User: My target is an Imm33-like domain-containing protein from Acinetobacter, possibly a single domain of it. Where does my nanobody sit on it?

Target: MVAVALDSLGKIPITGIRNILEEGENISWFFYCGEFSEDDDFFKPMHISHLENYLPEVIPYLALEEGFRFVIDKQGYEDVWKEE

Starting nanobody: EVQLVESGGGLVQPGGSLRLSCAASGFTVSSYAMGWFRQAPGQEREFVAAISAITGTTDYSDSAEGRFTISRDNAKNTVYLQMNSLKPEDTGVYFCARIRGIRNRNEVDVWGQGTQVTVSS

Co-folded model of the target and the binder:
Amino acid sequence: MVAVALDSLGKIPITGIRNILEEGENISWFFYCGEFSEDDDFFKPMHISHLENYLPEVIPYLALEEGFRFVIDKQGYEDVWKEE
Amino acid sequence: EVQLVESGGGLVQPGGSLRLSCAASGFTVSSYAMGWFRQAPGQEREFVAAISAITGTTDYSDSAEGRFTISRDNAKNTVYLQMNSLKPEDTGVYFCARIRGIRNRNEVDVWGQGTQVTVSS
């Protein structure tokens, strides 16, 4: 399972966050487009098998370890880092 | 424990070629953007080439475009800079670097020790 801000799809840039899973958590990856929102329903759960249908651009980045974040666009911009 | 160690520098005639290597330890090179910078005596370090995390998209300075190629070997955890058609103005110390991104607002968080390249007849 991953979390996707479904209502943000189509906006740029695309942001991915791979949180470090703590005990009792089962979603590590969070993806949103455009601006982040703190609304409780901003992120929706999605089965990872469907992710490519909605955000094909993020699929290569699933190889990143826990703690990593990225921001990309469709024009070649890329920023990848590990939160420490 | 995070380290970058460059090698492959040396003396070469104009028009010659060199291949620089950057062996990384303490992290996986494909998870970060990596770059090469150079510094001539009395000058600031200048960007030469970068390779993006994961996808391996490359970017080059105007002076390197068409002559230099950045690449990486994930199995060896190593980044390379193939330098062809070398000119005297390419002389300097070449540094490998770990960076956040290949195009905009890059921040270098790890530098290597540098390897000397001298292009002279």

Advisor: It sits along the target's Glu78 to Lys82 strand and beside a hydrophobic patch of Pro60, Leu64 and Phe68. Every structure and binding outcome here comes from computation, not experiment. Numbering is sequential along each chain, with no antibody scheme. Each round makes replacements in the best binder so far, the parent sequence.

User: Would Tyr32Ile with Ala53Asn leave the nanobody binding any differently?

Advisor: Yes, more weakly, by prediction. In the parent sequence, CDR1's Tyr32 rests against target Phe68, while CDR2's Ala53 touches target Val80 and hydrogen-bonds through its backbone to target Glu78. The variant cannot be placed reliably and is dropped, with neither replacement singled out.

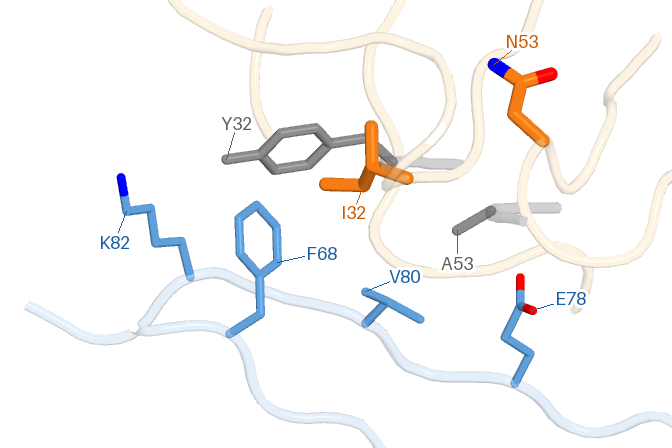
Tyr32Ile and Ala53Asn near target Phe68, Glu78 and Val80, with old side chains gray, new ones orange and target residues blue. Here and below, any dashes link polar atoms that lie close in one sampled model; only those that persist from model to model count as bonds in the text.

User: Does binding get worse or better with Arg100Asn?

Advisor: Better, most likely, and it is carried forward. CDR3's Arg100 has a salt bridge to target Asp79 and a backbone bond to target Val80. Asparagine gives up both, stays against target Trp81 and hydrogen-bonds to the target's Lys82 backbone. The binder shifts: Gly101 now pairs backbones with target Val80, Thr55's backbone bonds to target Glu78, and Ile102 meets target Tyr77. This fit along the strand seems to outweigh the lost charge pair.

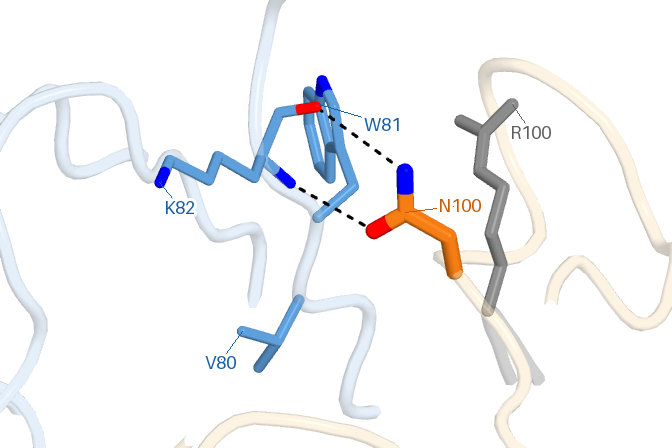
Arg100Asn near target Val80, Trp81 and Lys82, with the old binder laid onto the new pose.

User: What would you anticipate from Ser31Asn, Tyr32Ala and Ile102Gln?

Advisor: A large predicted decline, so the parent sequence stays. Ser31 and Tyr32 normally touch target Phe68, and Ile102 lies against target Tyr77 and Asp79. No dependable arrangement emerges, perhaps because two sizeable nonpolar surfaces go at once.

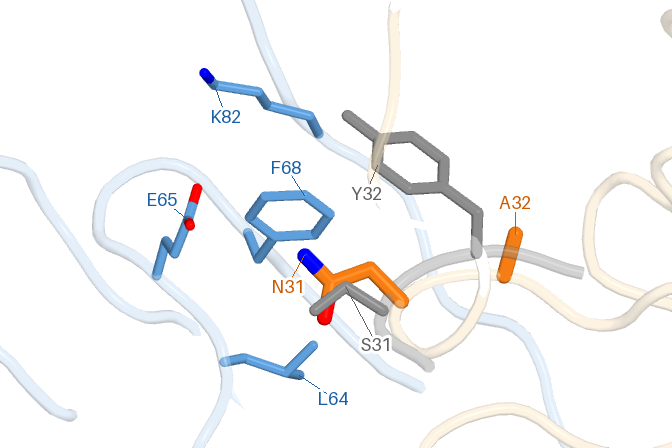
Ser31Asn and Tyr32Ala near target Leu64, Glu65 and Phe68.

User: Any binding benefit from Ala53Arg with Ile102Arg?

Advisor: None. The pair is a large predicted liability and is discarded. Its placement is uncertain, but long, charged side chains may fit poorly where alanine meets target Val80 and isoleucine meets target Tyr77.

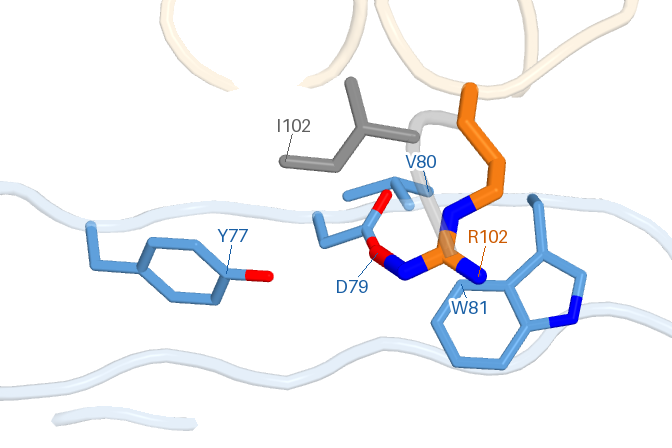
Ile102Arg near target Tyr77, Asp79 and Trp81.

User: Could Ala53Gly, Gly101Tyr and Arg103Thr cost the binder some grip?

Advisor: Yes, the modelled grip loosens greatly, so none is kept. They remove the methyl touching target Val80, add a ring where the binder pairs with that residue's backbone, and shorten the side chain against target Trp81. With no trustworthy complex, the cause stays open.

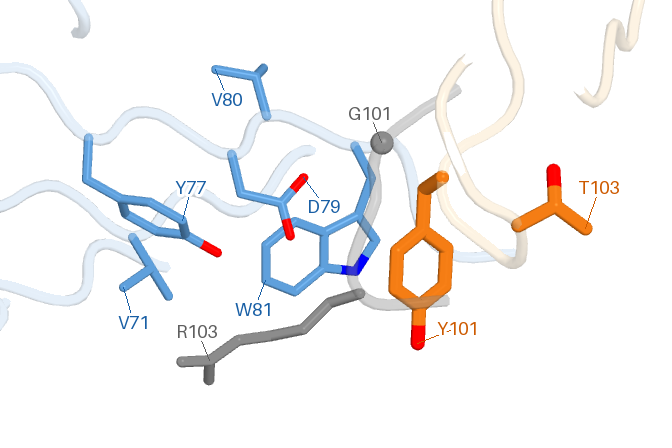
Gly101Tyr and Arg103Thr laid onto the earlier pose, near target Asp79, Val80 and Trp81.

User: Does Arg103Tyr give better affinity than the parent sequence has?

Advisor: No, about equal predicted affinity, so arginine stays. Tyrosine loses the contact with target Trp81 and finds no steady partner, while Thr55 gains packing against target Glu78. That Arg103 contact appears dispensable.

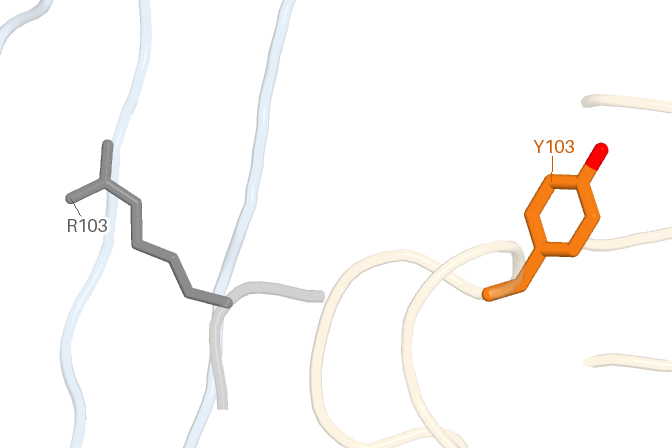
Arg103Tyr, with the old binder laid onto the new pose and no target residue close enough to draw.

User: Would Ser52Gly, Asn100Arg and Asn104Arg change how it binds?

Advisor: Yes, it is expected to bind more weakly, and the parent sequence stands. Gone are the side chains that hydrogen-bond to target Glu78 (Ser52) and the target's Lys82 backbone (Asn100); Asn104 has no steady contact to lose. The new geometry is unresolved, though undoing Arg100Asn is a plausible cause.

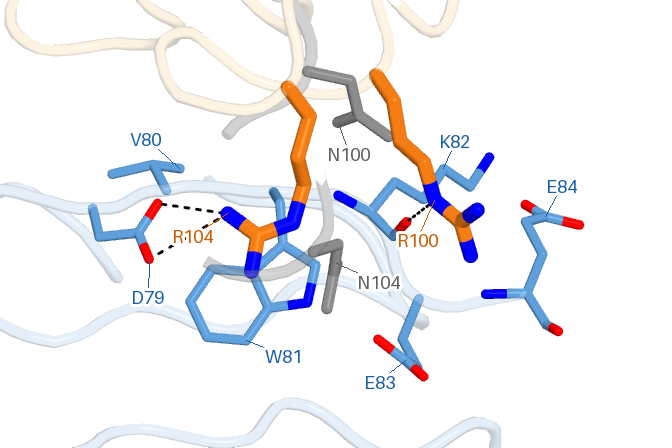
Asn100Arg and Asn104Arg near target Asp79, Trp81 and Lys82.

User: Is binding worse or better with Ser52Lys, Ala53Arg and Ile102Leu?

Advisor: Far worse, by prediction, so these are dropped. Two long, positive side chains replace small ones beside target Glu78, and leucine reshapes the surface facing target Tyr77. Crowding may outweigh any charge attraction, but there is no reliable structure to confirm it.

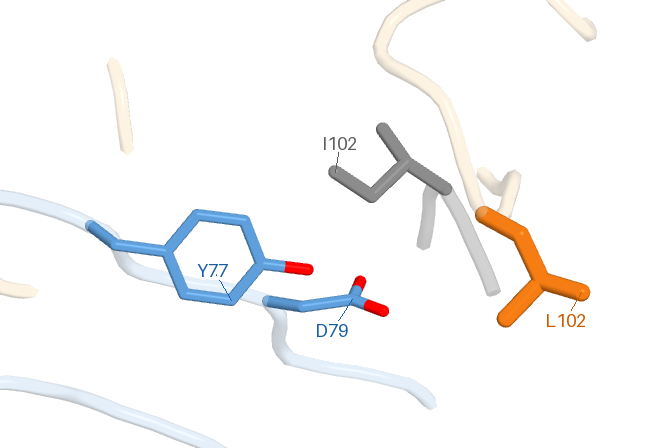
Ile102Leu laid onto the earlier pose, near target Tyr77 and Asp79.

User: If you tried Tyr32Met with Ile102Arg, what would you expect?

Advisor: A steep predicted decline, leaving the parent sequence in place. The aromatic partner of target Phe68 goes, and a charge replaces the hydrocarbon against target Tyr77. Either might explain why the model finds no convincing fit.

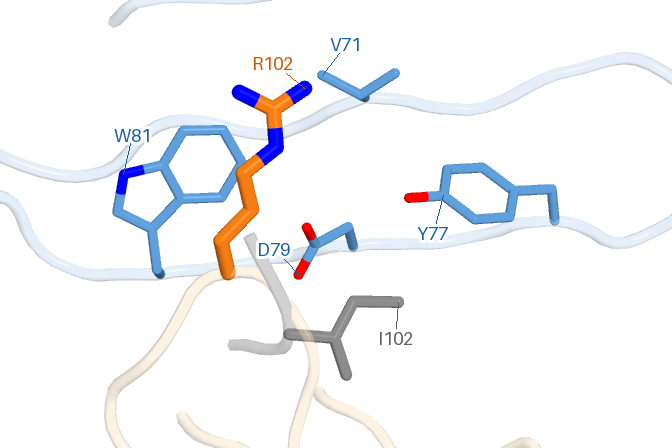
Ile102Arg near target Val71, Tyr77, Asp79 and Trp81.

User: Any benefit from Gly101Ile alone?

Advisor: None. It is a severe computed liability, so glycine stays. Gly101 pairs backbones with target Val80, and the variant has no clear docking position. Having no side chain, glycine probably permits a close approach or backbone shape that bulky residues cannot.

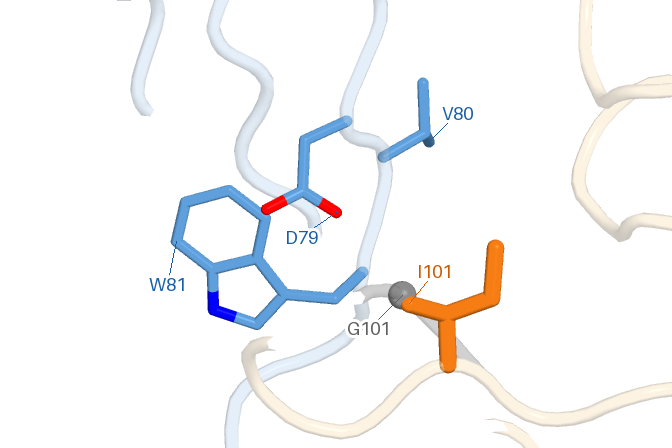
Gly101Ile near target Asp79, Val80 and Trp81.

User: Could Ser31Trp, Tyr32Gln and Asn100Leu weaken the grip?

Advisor: Yes, the predicted grip loosens sharply, and they are set aside. Both CDR1 contacts with target Phe68 change, and leucine's side chain cannot make asparagine's hydrogen bond to the target's Lys82 backbone. The complex is too uncertain to apportion blame.

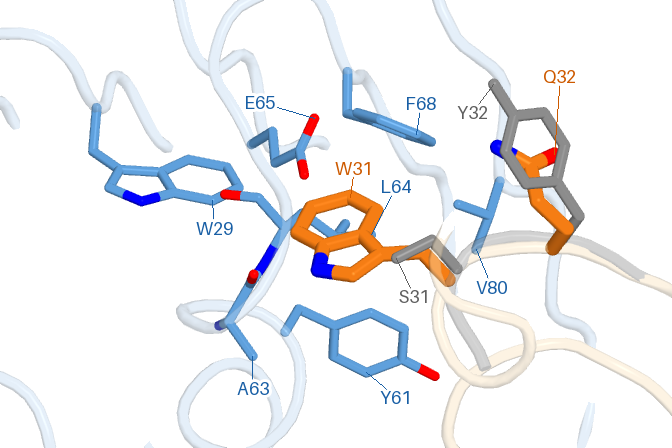
Ser31Trp and Tyr32Gln laid onto the earlier pose, near target Leu64, Glu65 and Phe68.

User: Does Ser31Asn with Thr55Ser give better affinity?

Advisor: Yes, better predicted affinity, and both join the parent sequence. Asn31 keeps serine's contact with target Phe68 and also reaches target Leu64. Ser55 retains threonine's backbone and hydroxyl bonds to target Glu78. Elsewhere, Thr28 gains a hydrogen bond to target Glu65, and Ile54's backbone gains one to target Glu78. These additions may explain the gain, though neither replacement is tested alone.

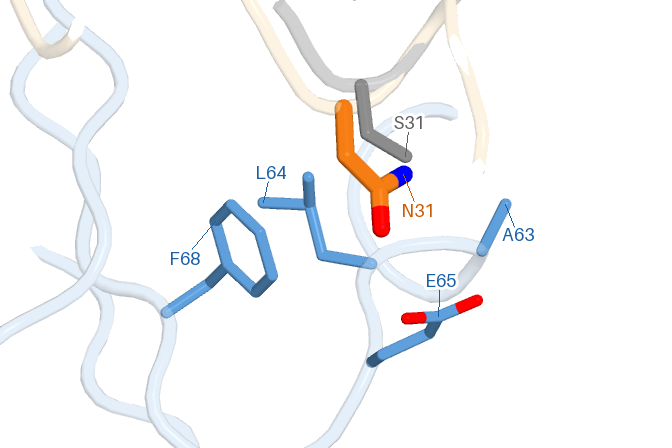
Ser31Asn near target Leu64, Glu65 and Phe68.

User: Would Ser55Asn with Gly101Arg bind any differently?

Advisor: Yes, far more weakly in the model, so neither is kept. The hydroxyl bonding to target Glu78 goes, and a large side chain arrives opposite target Val80. No credible complex forms, consistent with the other rounds that replace Gly101.

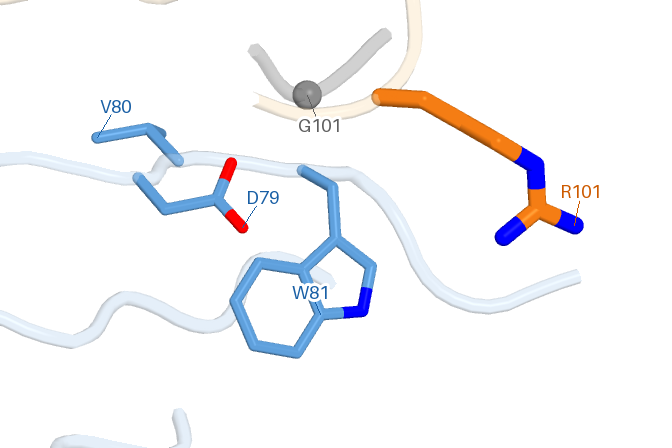
Gly101Arg laid onto the earlier pose, near target Asp79, Val80 and Trp81.

User: Worse or better with Ser52Gly, Thr57Arg and Asn104Arg?

Advisor: Far better, by prediction, and all three are carried forward. Gly52 gives up serine's hydrogen bond and only grazes target Glu78. Thr57 and Asn104 have no steady partners, whereas Arg57 lies against target Gly76 and Arg104 brushes target Lys82. Arg103 also gains a hydrogen bond to target Tyr77. Extra room in CDR2 and positive charge near an acidic target may help, but their shares are unknown.

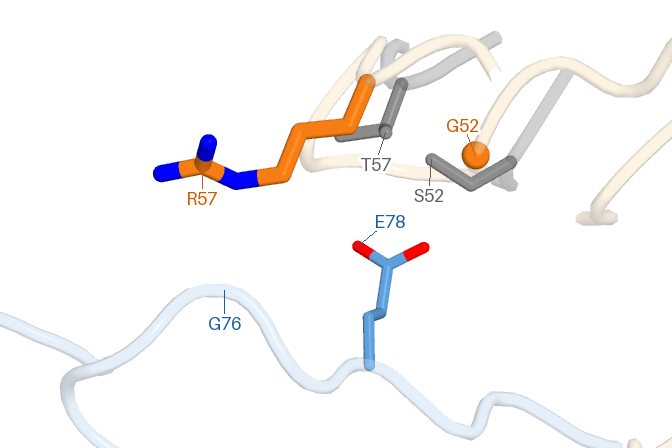
Ser52Gly and Thr57Arg near target Gly76 and Glu78.

User: What do you anticipate from Gly52Ala with Asn100Arg?

Advisor: A large computed decline, so the parent sequence holds. Ala52, like glycine, hardly meets target Glu78. Arg100 still touches target Trp81 but loses the bond to target Lys82. Also lost are the backbone bonds from Ile54 to target Glu78 and Gly101 to target Val80, plus Ile102's contact with target Tyr77. This resembles Arg100Asn in reverse, although alanine may contribute.

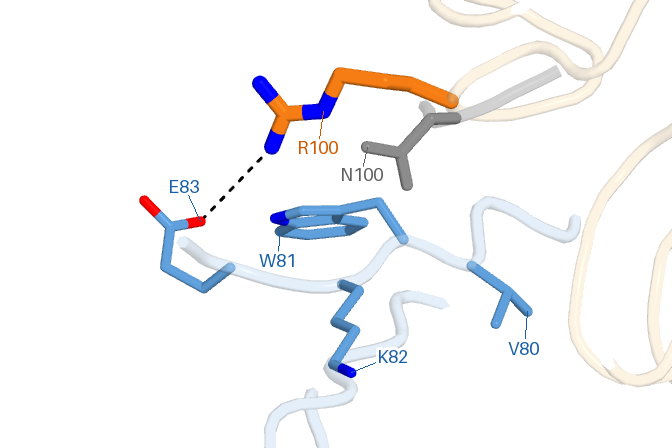
Asn100Arg near target Val80, Trp81 and Lys82.

User: Any benefit from Gly52Ala, Ile99Val and Ile102Leu?

Advisor: None. They are a major predicted liability and are dropped. Ala52 still skims target Glu78, and Val99 loses a faint touch on target Val80. Leu102 gives up isoleucine's packing against target Tyr77 and Asp79 and its backbone bond to the latter, keeping only glancing contacts. Side-chain branching may matter here, though Gly52Ala is again a suspect.

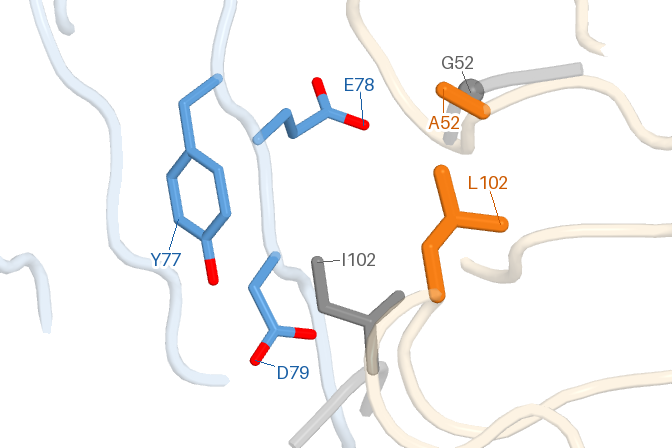
Ile102Leu and Gly52Ala near target Tyr77, Glu78 and Asp79.

User: Could Ser55Tyr cost some grip?

Advisor: Yes, the modelled grip loosens greatly, so serine stays. Tyrosine reaches target Pro60 and Tyr61 but forfeits both hydrogen bonds to target Glu78, and Ile54 loses its own. The new packing apparently cannot repay the loss of three bonds to that glutamate.

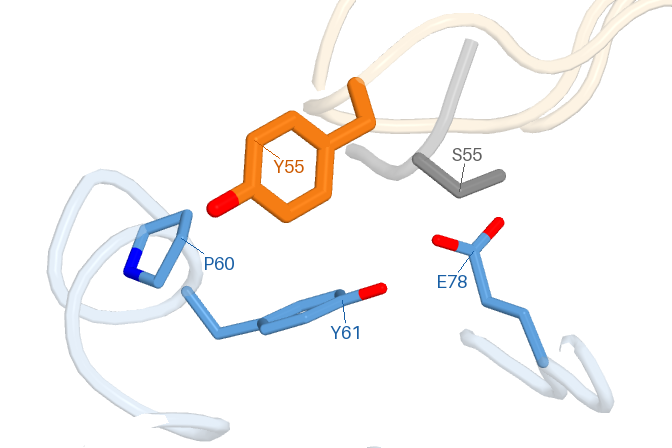
Ser55Tyr near target Pro60, Tyr61 and Glu78.

User: Which design comes out best overall?

Advisor: The one carrying Ser31Asn, Ser52Gly, Thr55Ser, Thr57Arg, Arg100Asn and Asn104Arg. It is predicted to bind far better than the start, with a confidently modelled interface.

Final sequence: EVQLVESGGGLVQPGGSLRLSCAASGFTVSNYAMGWFRQAPGQEREFVAAIGAISGRTDYSDSAEGRFTISRDNAKNTVYLQMNSLKPEDTGVYFCARINGIRRRNEVDVWGQGTQVTVSS

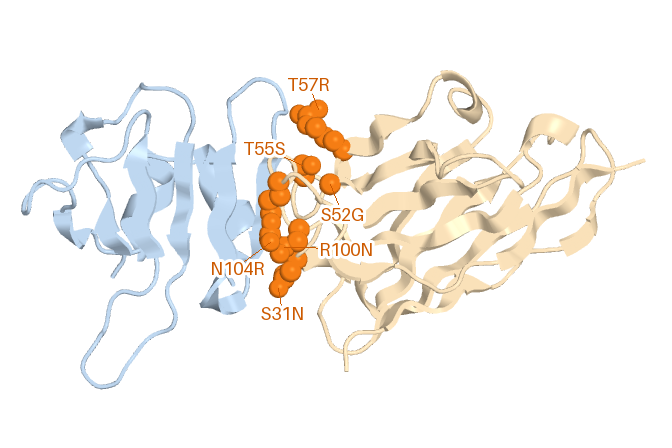
The final complex, with the target pale blue, the binder pale orange and side chains that differ from the start as orange spheres.

User: What does this target want from a binder?

Advisor: The predictions favor a compact CDR2 that holds target Glu78 with the backbones of Ala53, Ile54 and Ser55, plus a small hydroxyl side chain at 55. Ile54 supplies a hydrophobic surface for target Pro60, Tyr61 and Leu64. In CDR3, they favor short, polar Asn100 for the target's Lys82 backbone, Gly101 opposite target Val80, and branched Ile102 against target Tyr77. In CDR1, Asn31 and aromatic Tyr32 cover target Phe68, while Thr28 bonds to target Glu65. Gly52, Arg57 and Arg104 are favored as a group.

They disfavor bulk at binder positions 55 and 101, and arginine at 100. Replacing Tyr32, Ala53 or Ile102 also fares poorly, though always alongside other replacements. Above all, they favor preserving the hydrogen bonds along the target's strand over trading them for a salt bridge or extra packing.